The target was a type II toxin-antitoxin system MqsA family antitoxin from the Telluria group, possibly a single domain of it.

Target sequence (residues given without a prefix): MDGKQKPPSSSDSTTSPSSSSPSTLFDARCAYCGEAGLEVRRVTRHFGRNEHLLLIENIPLYHCPHCAADYFSAQTMHEIERIKSQRLTLAVPRSVPIAEFRS

Starting antibody Fv (heavy chain H: and light chain L:, each numbered sequentially): VH: QVQLKESGPGLVQPSQTLSLTCTVSGFSLTDNGVNWVRQATGRGLEWMGGVLPLGLTKYNSALKSRLTITRDTSKSQVFLKMHSLQSEDTATYYCARRHIDDDAFLTPMDAWGQGTTVTVSS VL: DIQMTQSPASLSASLGETVTIECRASEDTKGFLAWYQQKPGKSPQLLIYNAAFLYTGVPSRFSGSGSGTQYSLKINSLQSEDVASYFCQHYKFVPLTFGGGTKLELK

The two are predicted to dock like this:
Amino acid sequence: MDGKQKPPSSSDSTTSPSSSSPSTLFDARCAYCGEAGLEVRRVTRHFGRNEHLLLIENIPLYHCPHCAADYFSAQTMHEIERIKSQRLTLAVPRSVPIAEFRS
Amino acid sequence: QVQLKESGPGLVQPSQTLSLTCTVSGFSLTDNGVNWVRQATGRGLEWMGGVLPLGLTKYNSALKSRLTITRDTSKSQVFLKMHSLQSEDTATYYCARRHIDDDAFLTPMDAWGQGTTVTVSS
Amino acid sequence: DIQMTQSPASLSASLGETVTIECRASEDTKGFLAWYQQKPGKSPQLLIYNAAFLYTGVPSRFSGSGSGTQYSLKINSLQSEDVASYFCQHYKFVPLTFGGGTKLELK
């Protein structure tokens, strides 16, 4: 199969802080505004729905303090796709309690 | 649906100021960037500059001294003003969306206007 | 600034052939590399971003590959509607720069 599709939008993505402080990447300029000083934060995102739900934890997210952009590096986006495509070998099943909001 | 449309004069005189408008629909300028790109006939594409979701502007250094990009978010419009036109500024001018999607995936210019041709008479 | 060099500048190929277009960056783009298609008389349209991700609606016969400073666009099983100019572009940081383009024609 040639090329990769854009990952589908996650409708239930969540962000969790995973480090005590941001770190600055060497030689990193923001892809949006061009300023130096990109920071790395760790987040959790979910993909798919119901019995096909996949959580990916500890994903490095770039944050630019100058323009407030939050985006994944190209390498991180490829790794997300690799994990999604190889979920049967890379993901560890866990039981998750699910509650439904009721009136 | 996402749409962008350029408008402005098709013919201008040398040394005058070009004023173009990009009218957008289907997305908010507060959440999306808009860039200007031009293409002279039979030549490559040149990024001119753009405005980011929070209103910060960035310019190609080669054009920065005579180029101003502004926007009116309530009218869904982005404006390009370029002073001191010369014949080499004859080109088709495009506006295009650039954004970071809900999954934090950075895209390049994923939606383009139809373009507007500007001729600088000699 | 990052300069983009594209090759070849033009090429002719027959229907059903596989063609490859090359793009070189003057420095590592960190995978922030896009390919656009511009059909005659039309605006550019995004084909590939992130070096290898197909944009929505792009046929699977298009593929992108590469890393660092060297990238390729491949078109398998060339169709008549693929007659266009193709441009690579980096978007690692501003200024965004494009390759010089490749004009693809049918034999």

None of the binders was made or assayed, and all structures and binding effects are predictions.

Round 1 introduced H:K58V, H:H99D, L:A51V and L:F93N, and predicted binding was far weaker. H:K58 in CDR-H2 had paired with E35 and hydrogen-bonded to the C33 backbone, L:F93 in CDR-L3 had rested on R29, and the other sites were peripheral. The variant had no reliable pose from which to judge individual edits, and the starting design remained the current lead.

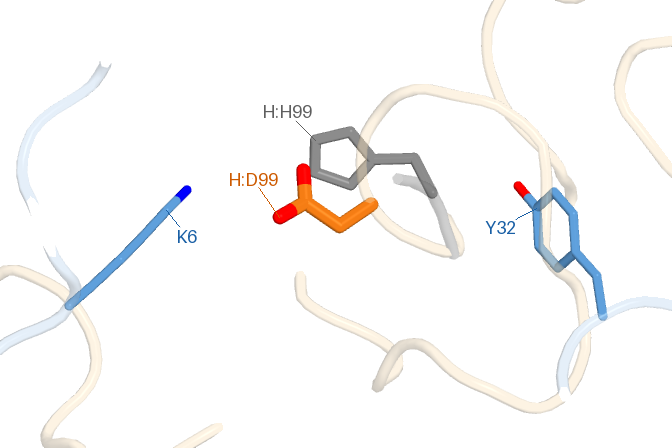
H:H99D overlaid on the earlier pose near K6 and Y32, with the old side chain gray, the new one orange and target residues blue. In every panel, a dashed line is a polar contact in that particular model; the discussion ignores those that don't recur across predictions.

Round 2 placed H:D103Y and H:F105Y in CDR-H3, and predicted affinity rose. H:Y103 lay against F47, whereas the aspartate had touched S9. H:Y105 left P7 but retained the packing on F72, M77 and I80, adding packing and a hydrogen bond to E81. Tyrosine plausibly suited this hydrophobic patch with an acidic edge. Although the salt bridge from H:D101 to K6 disappeared, both edits were carried forward.

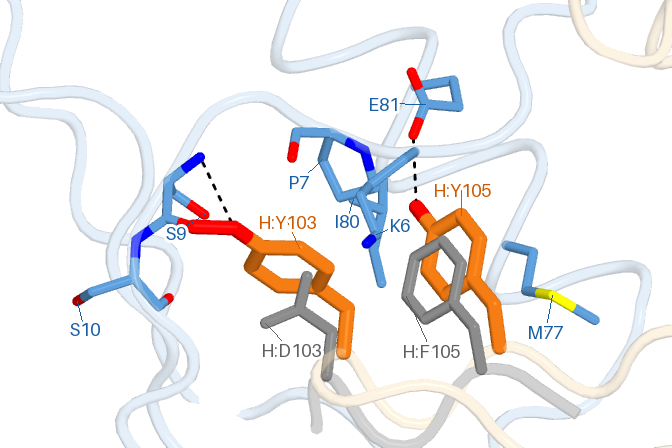
H:D103Y and H:F105Y with S9, M77, I80 and E81.

Round 3 combined H:L54K, H:D102S and L:K30R, and was superior by the score. The lysine in CDR-L1 had only grazed A74, but L:R30 formed a salt bridge with D27 and hydrogen bonds to T24 and Q75. H:K54 settled against A68, position H:102 stayed clear of the target, and L:V94 lost its backbone bond to R29. The arginine may have helped, although it was not isolated. All three edits joined the current lead.

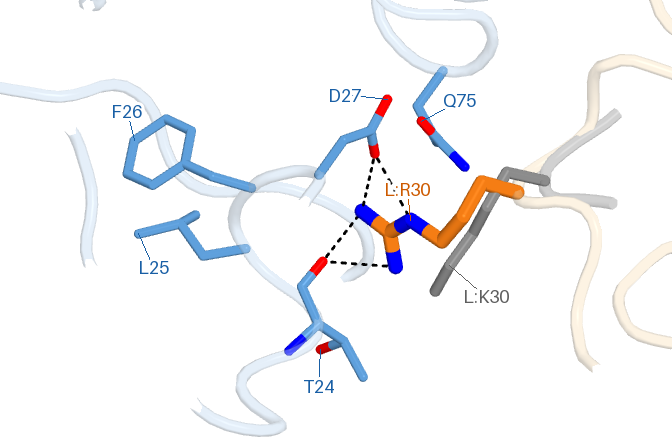
L:K30R with T24, D27 and Q75.

In round 4, with H:L56I, H:R98M, H:A104G and H:T107I, predicted binding was stronger. H:I56 firmed up a marginal contact with C67, while H:M98 gave up the arginine's hydrogen bonds to A31 and Y32. H:G104 shed the packing on Y71 and F72 but kept the backbone bond to F72, and H:I107 made no lasting contact. New backbone bonds joined H:I100 to Y32 and H:Y103 to R45, suggesting a better-seated CDR-H3. Elsewhere, L:Y49 reached M77 and L:R30 lost its bond to T24. This variant became the current lead.

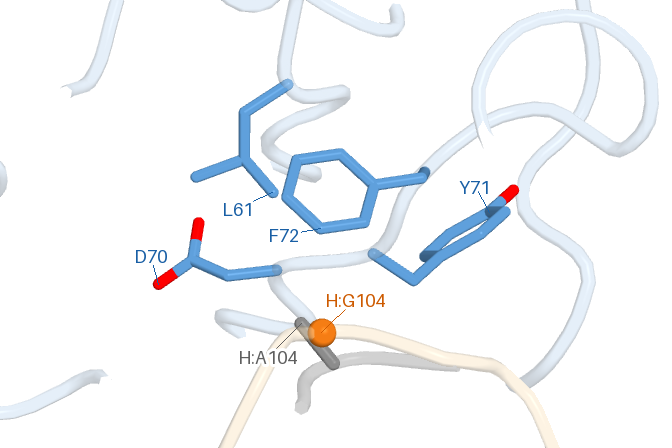
H:A104G with D70, Y71 and F72.

Round 5 tried H:L52V and L:V94I, and predicted affinity was essentially unchanged. The shorter H:V52 kept Y32 but lost C33 and C67, and H:K58 lost its bond to C33. L:I94 added packing on C33 and G34, which may have compensated. Neither edit was kept.

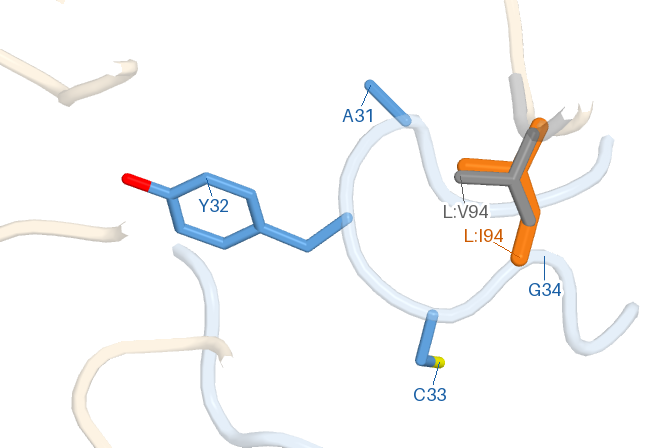
L:V94I with C33 and G34.

Round 6 brought together H:L52F, L:Y91L and L:F93Y, and the predicted effect was strongly negative. H:F52 held Y32 but not the cysteines, and L:N50 lost hydrogen bonds to A74 and H78. Position L:91 still skimmed A31, and L:93 still lay on R29. The altered sizes at H:52 and L:91 may have disturbed the fit, and the current lead stood.

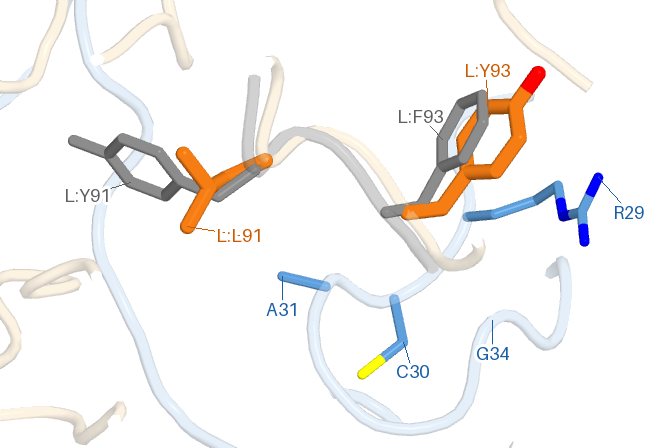
L:F93Y and L:Y91L with R29, C30 and A31.

Round 7 paired H:S102D with L:F93Y, leaving predicted binding about the same. Aspartate, like serine, only brushed R45, and tyrosine covered R29 as phenylalanine had. Neither was adopted, but the result suggested that the preceding loss arose from H:L52F or L:Y91L.

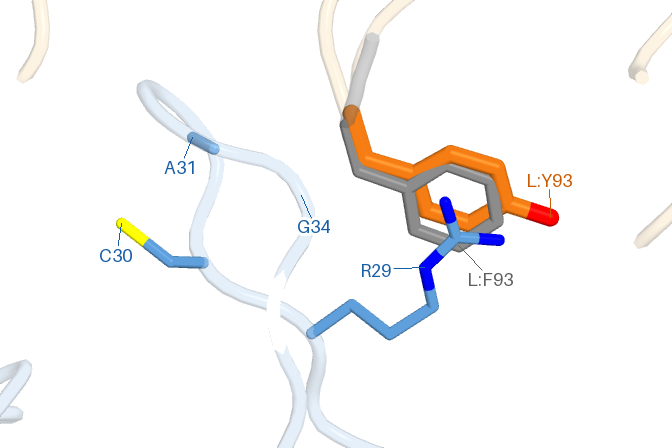
L:F93Y with R29 and neighbouring target residues.

With H:I100A, H:Y105K, L:Y49F and L:F93Q in round 8, predicted affinity fell sharply. H:I100 had packed on Y32, A69, D70 and Y71, whereas alanine scarcely reached D70. H:K105 retained only M77, framework residue L:F49 lost M77, and L:Q93 lost R29. The pose shifted, probably because so much hydrophobic contact was removed at once, and the edits were discarded.

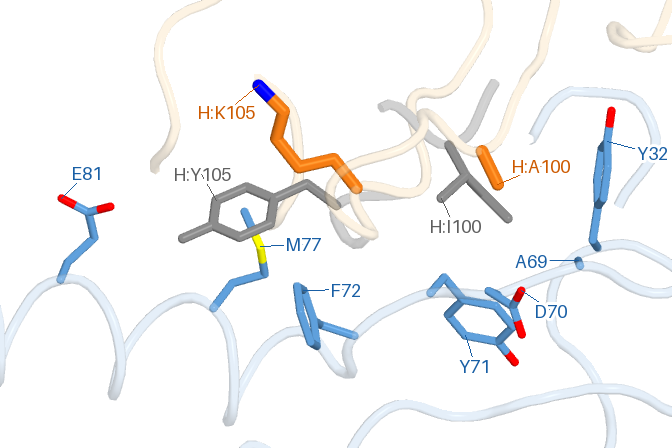
H:Y105K and H:I100A with Y32, Y71, F72, M77 and E81.

Round 9, comprising H:I56N, H:I100A, H:Y103M and H:L106E, was far inferior by the score. The original side chains had covered C67, the surface around Y32, F47 and Y71, respectively. No dependable pose emerged, but truncating H:I100 and placing a charge against the Y71 ring were plausible liabilities. The current lead was retained.

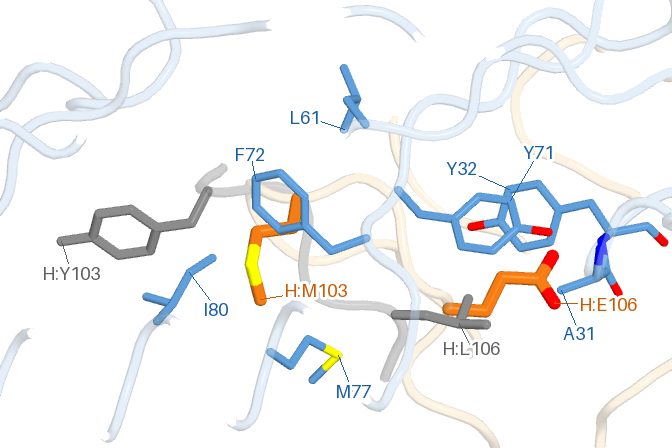
H:Y103M and H:L106E overlaid on the earlier pose near Y71, F72 and I80.

Round 10 tested H:P53F and L:Y91S, which together were expected to reduce affinity greatly and were not kept. H:F53 added A69 to the proline's contact with Y32, but H:I100 lost its hold on Y32 and H:L106 left Y71. The larger ring may have crowded CDR-H3. L:S91 stayed marginal to A31, although the tyrosine could have supported the loops internally.

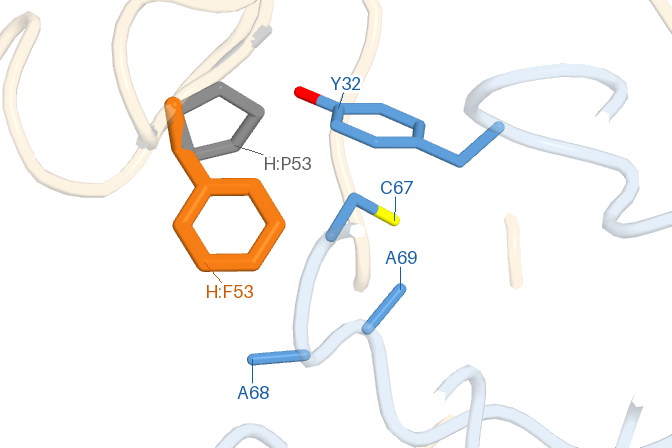
H:P53F with Y32, A68 and A69.

Round 11 made the edits H:K54R, H:H99Y, L:T29I and L:K92D, and the predicted effect was neutral. H:R54 leaned on A68 and H:L52 lost C67, while the other edited sites remained marginal or out of contact. Even a charge reversal appeared tolerable at this periphery, and the current lead was unchanged.

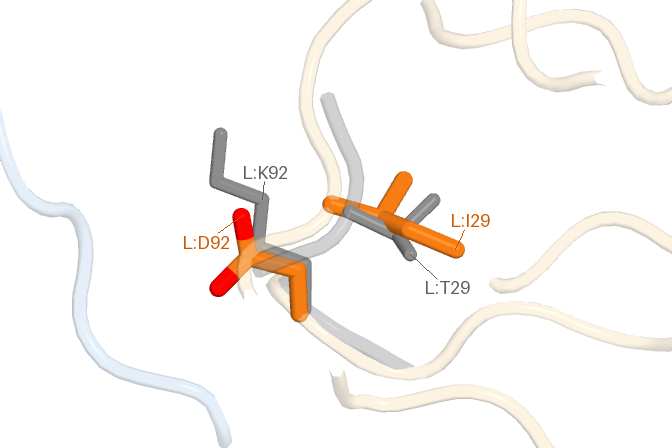
L:K92D and L:T29I, with no target residue close enough to be drawn.

For H:I100R, H:Y103H and L:Y49F in round 12, predicted binding was much weaker. H:R100 kept Y71 and bonded to the D70 backbone, but lost Y32 and A69 and brought positive charge near R45. H:H103 preserved the tyrosine's contacts and added a bond to the H46 backbone, while L:F49 again lost M77. Poorer packing and charge repulsion probably outweighed the new bonds, and the variant was set aside.

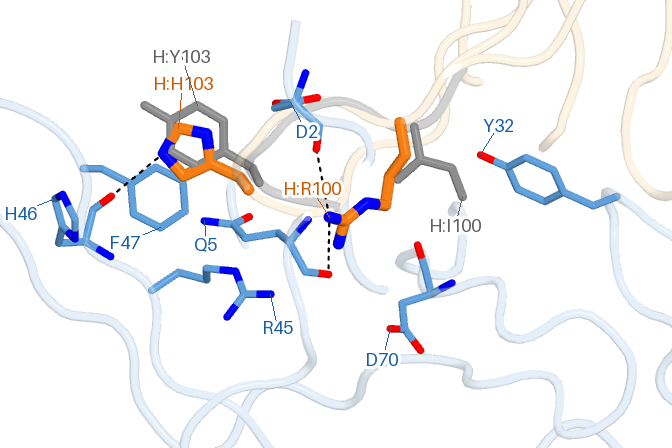
H:I100R and H:Y103H with Y32, R45, H46, F47 and D70.

Round 13 carried H:P53R, H:K54H and H:L106I, and predicted affinity dropped steeply. H:R53 exchanged packing on Y32 for a bond to the A68 backbone, H:H54 lay on A68, and H:I106 kept Y71. As in round 10, replacing the proline coincided with loss of the bond from H:I100 to Y32, suggesting that its compact, rigid ring helped organize this site. None was adopted.

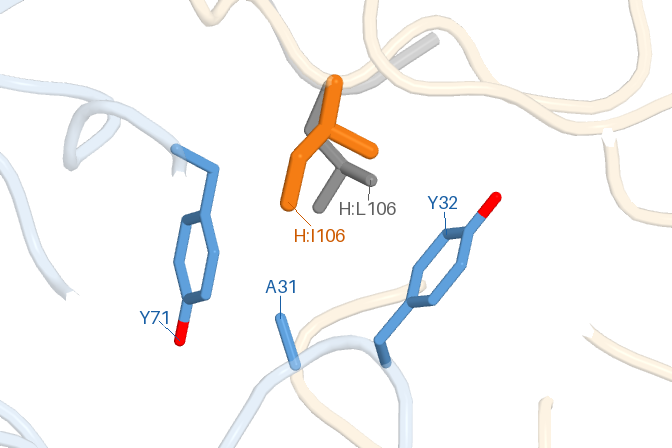
H:L106I with A31, Y32 and Y71.

Round 14 combined H:L52F, H:Y103F and L:G31R, and was inferior by the score. H:F52 again lost the cysteines, and H:F103 moved from F47 to P8 and S10. L:R31 gained packing and a hydrogen bond at H78, but H:Y105 lost its packing on I80 and E81, and L:Y49 left M77. These losses apparently prevailed, and the current lead stood.

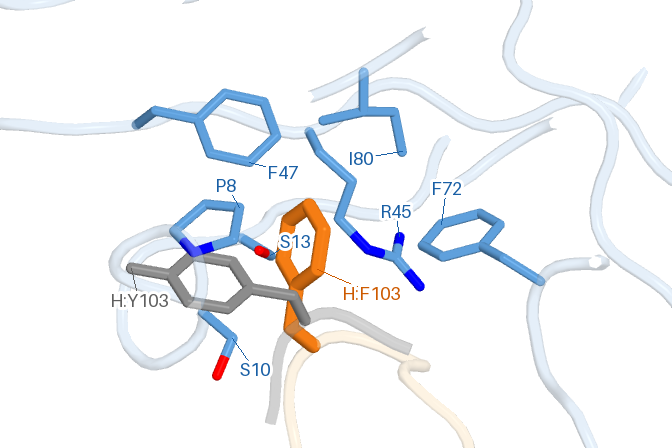
H:Y103F with P8, S10, R45 and F47.

Round 15 introduced H:K58M, L:G31Q, L:F32S and L:F93W, with little change in predicted affinity. H:M58 kept packing on C33 but lost the lysine's polar bonds, and L:S32 surrendered the packing on Y71, S73 and A74. L:Q31 reached H78 and L:W93 spread from R29 onto A28, perhaps offsetting those losses. The edits were not retained.

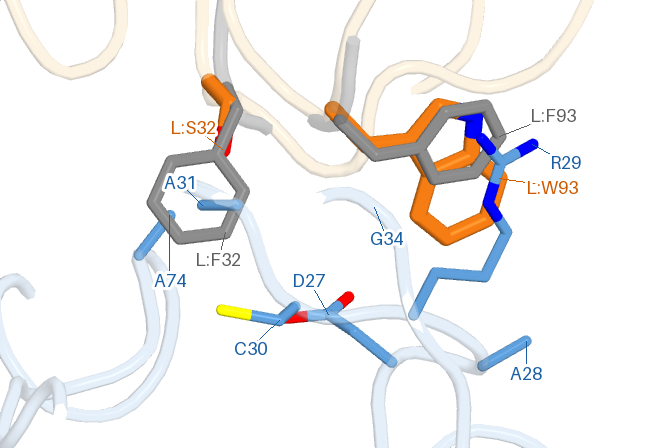
L:F93W and L:F32S with A28, R29 and A74.

The best design was therefore that of round 4, with a confidently modelled interface and far stronger predicted binding than the start. It carried H:L54K, H:L56I, H:R98M, H:D102S, H:D103Y, H:A104G, H:F105Y, H:T107I and L:K30R.

Final sequence: VH: QVQLKESGPGLVQPSQTLSLTCTVSGFSLTDNGVNWVRQATGRGLEWMGGVLPKGITKYNSALKSRLTITRDTSKSQVFLKMHSLQSEDTATYYCARMHIDSYGYLIPMDAWGQGTTVTVSS VL: DIQMTQSPASLSASLGETVTIECRASEDTRGFLAWYQQKPGKSPQLLIYNAAFLYTGVPSRFSGSGSGTQYSLKINSLQSEDVASYFCQHYKFVPLTFGGGTKLELK

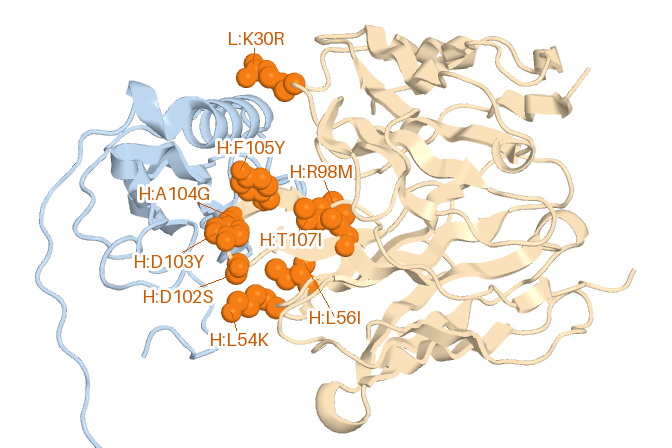
The final complex, with the target pale blue, the binder pale orange and side chains differing from the start as orange spheres.

Although edits were never tested singly, the predictions favored a largely hydrophobic interface centred on CDR-H3. Its core comprised isoleucine at H:100 against Y32 and A69 to Y71, tyrosine at H:103 on F47, tyrosine at H:105 across F72, M77, I80 and E81, and an aliphatic residue at H:106 on Y71. Backbone bonds from H:100, H:103 and H:104 secured the loop. Aliphatic residues at H:52 and H:56 and proline at H:53 covered Y32 and the cysteines, while L:Y49, L:N50 and L:F53 held the helix bearing M77 and H78. An aromatic residue at L:93 suited R29, and the salt bridge to E35 appeared dispensable when other contacts were gained. The predictions disfavored designs with a small or positively charged residue at H:100, a charge at H:105 or H:106, bulky replacements at H:52 or H:53, or loss of tyrosine at L:49 or L:91.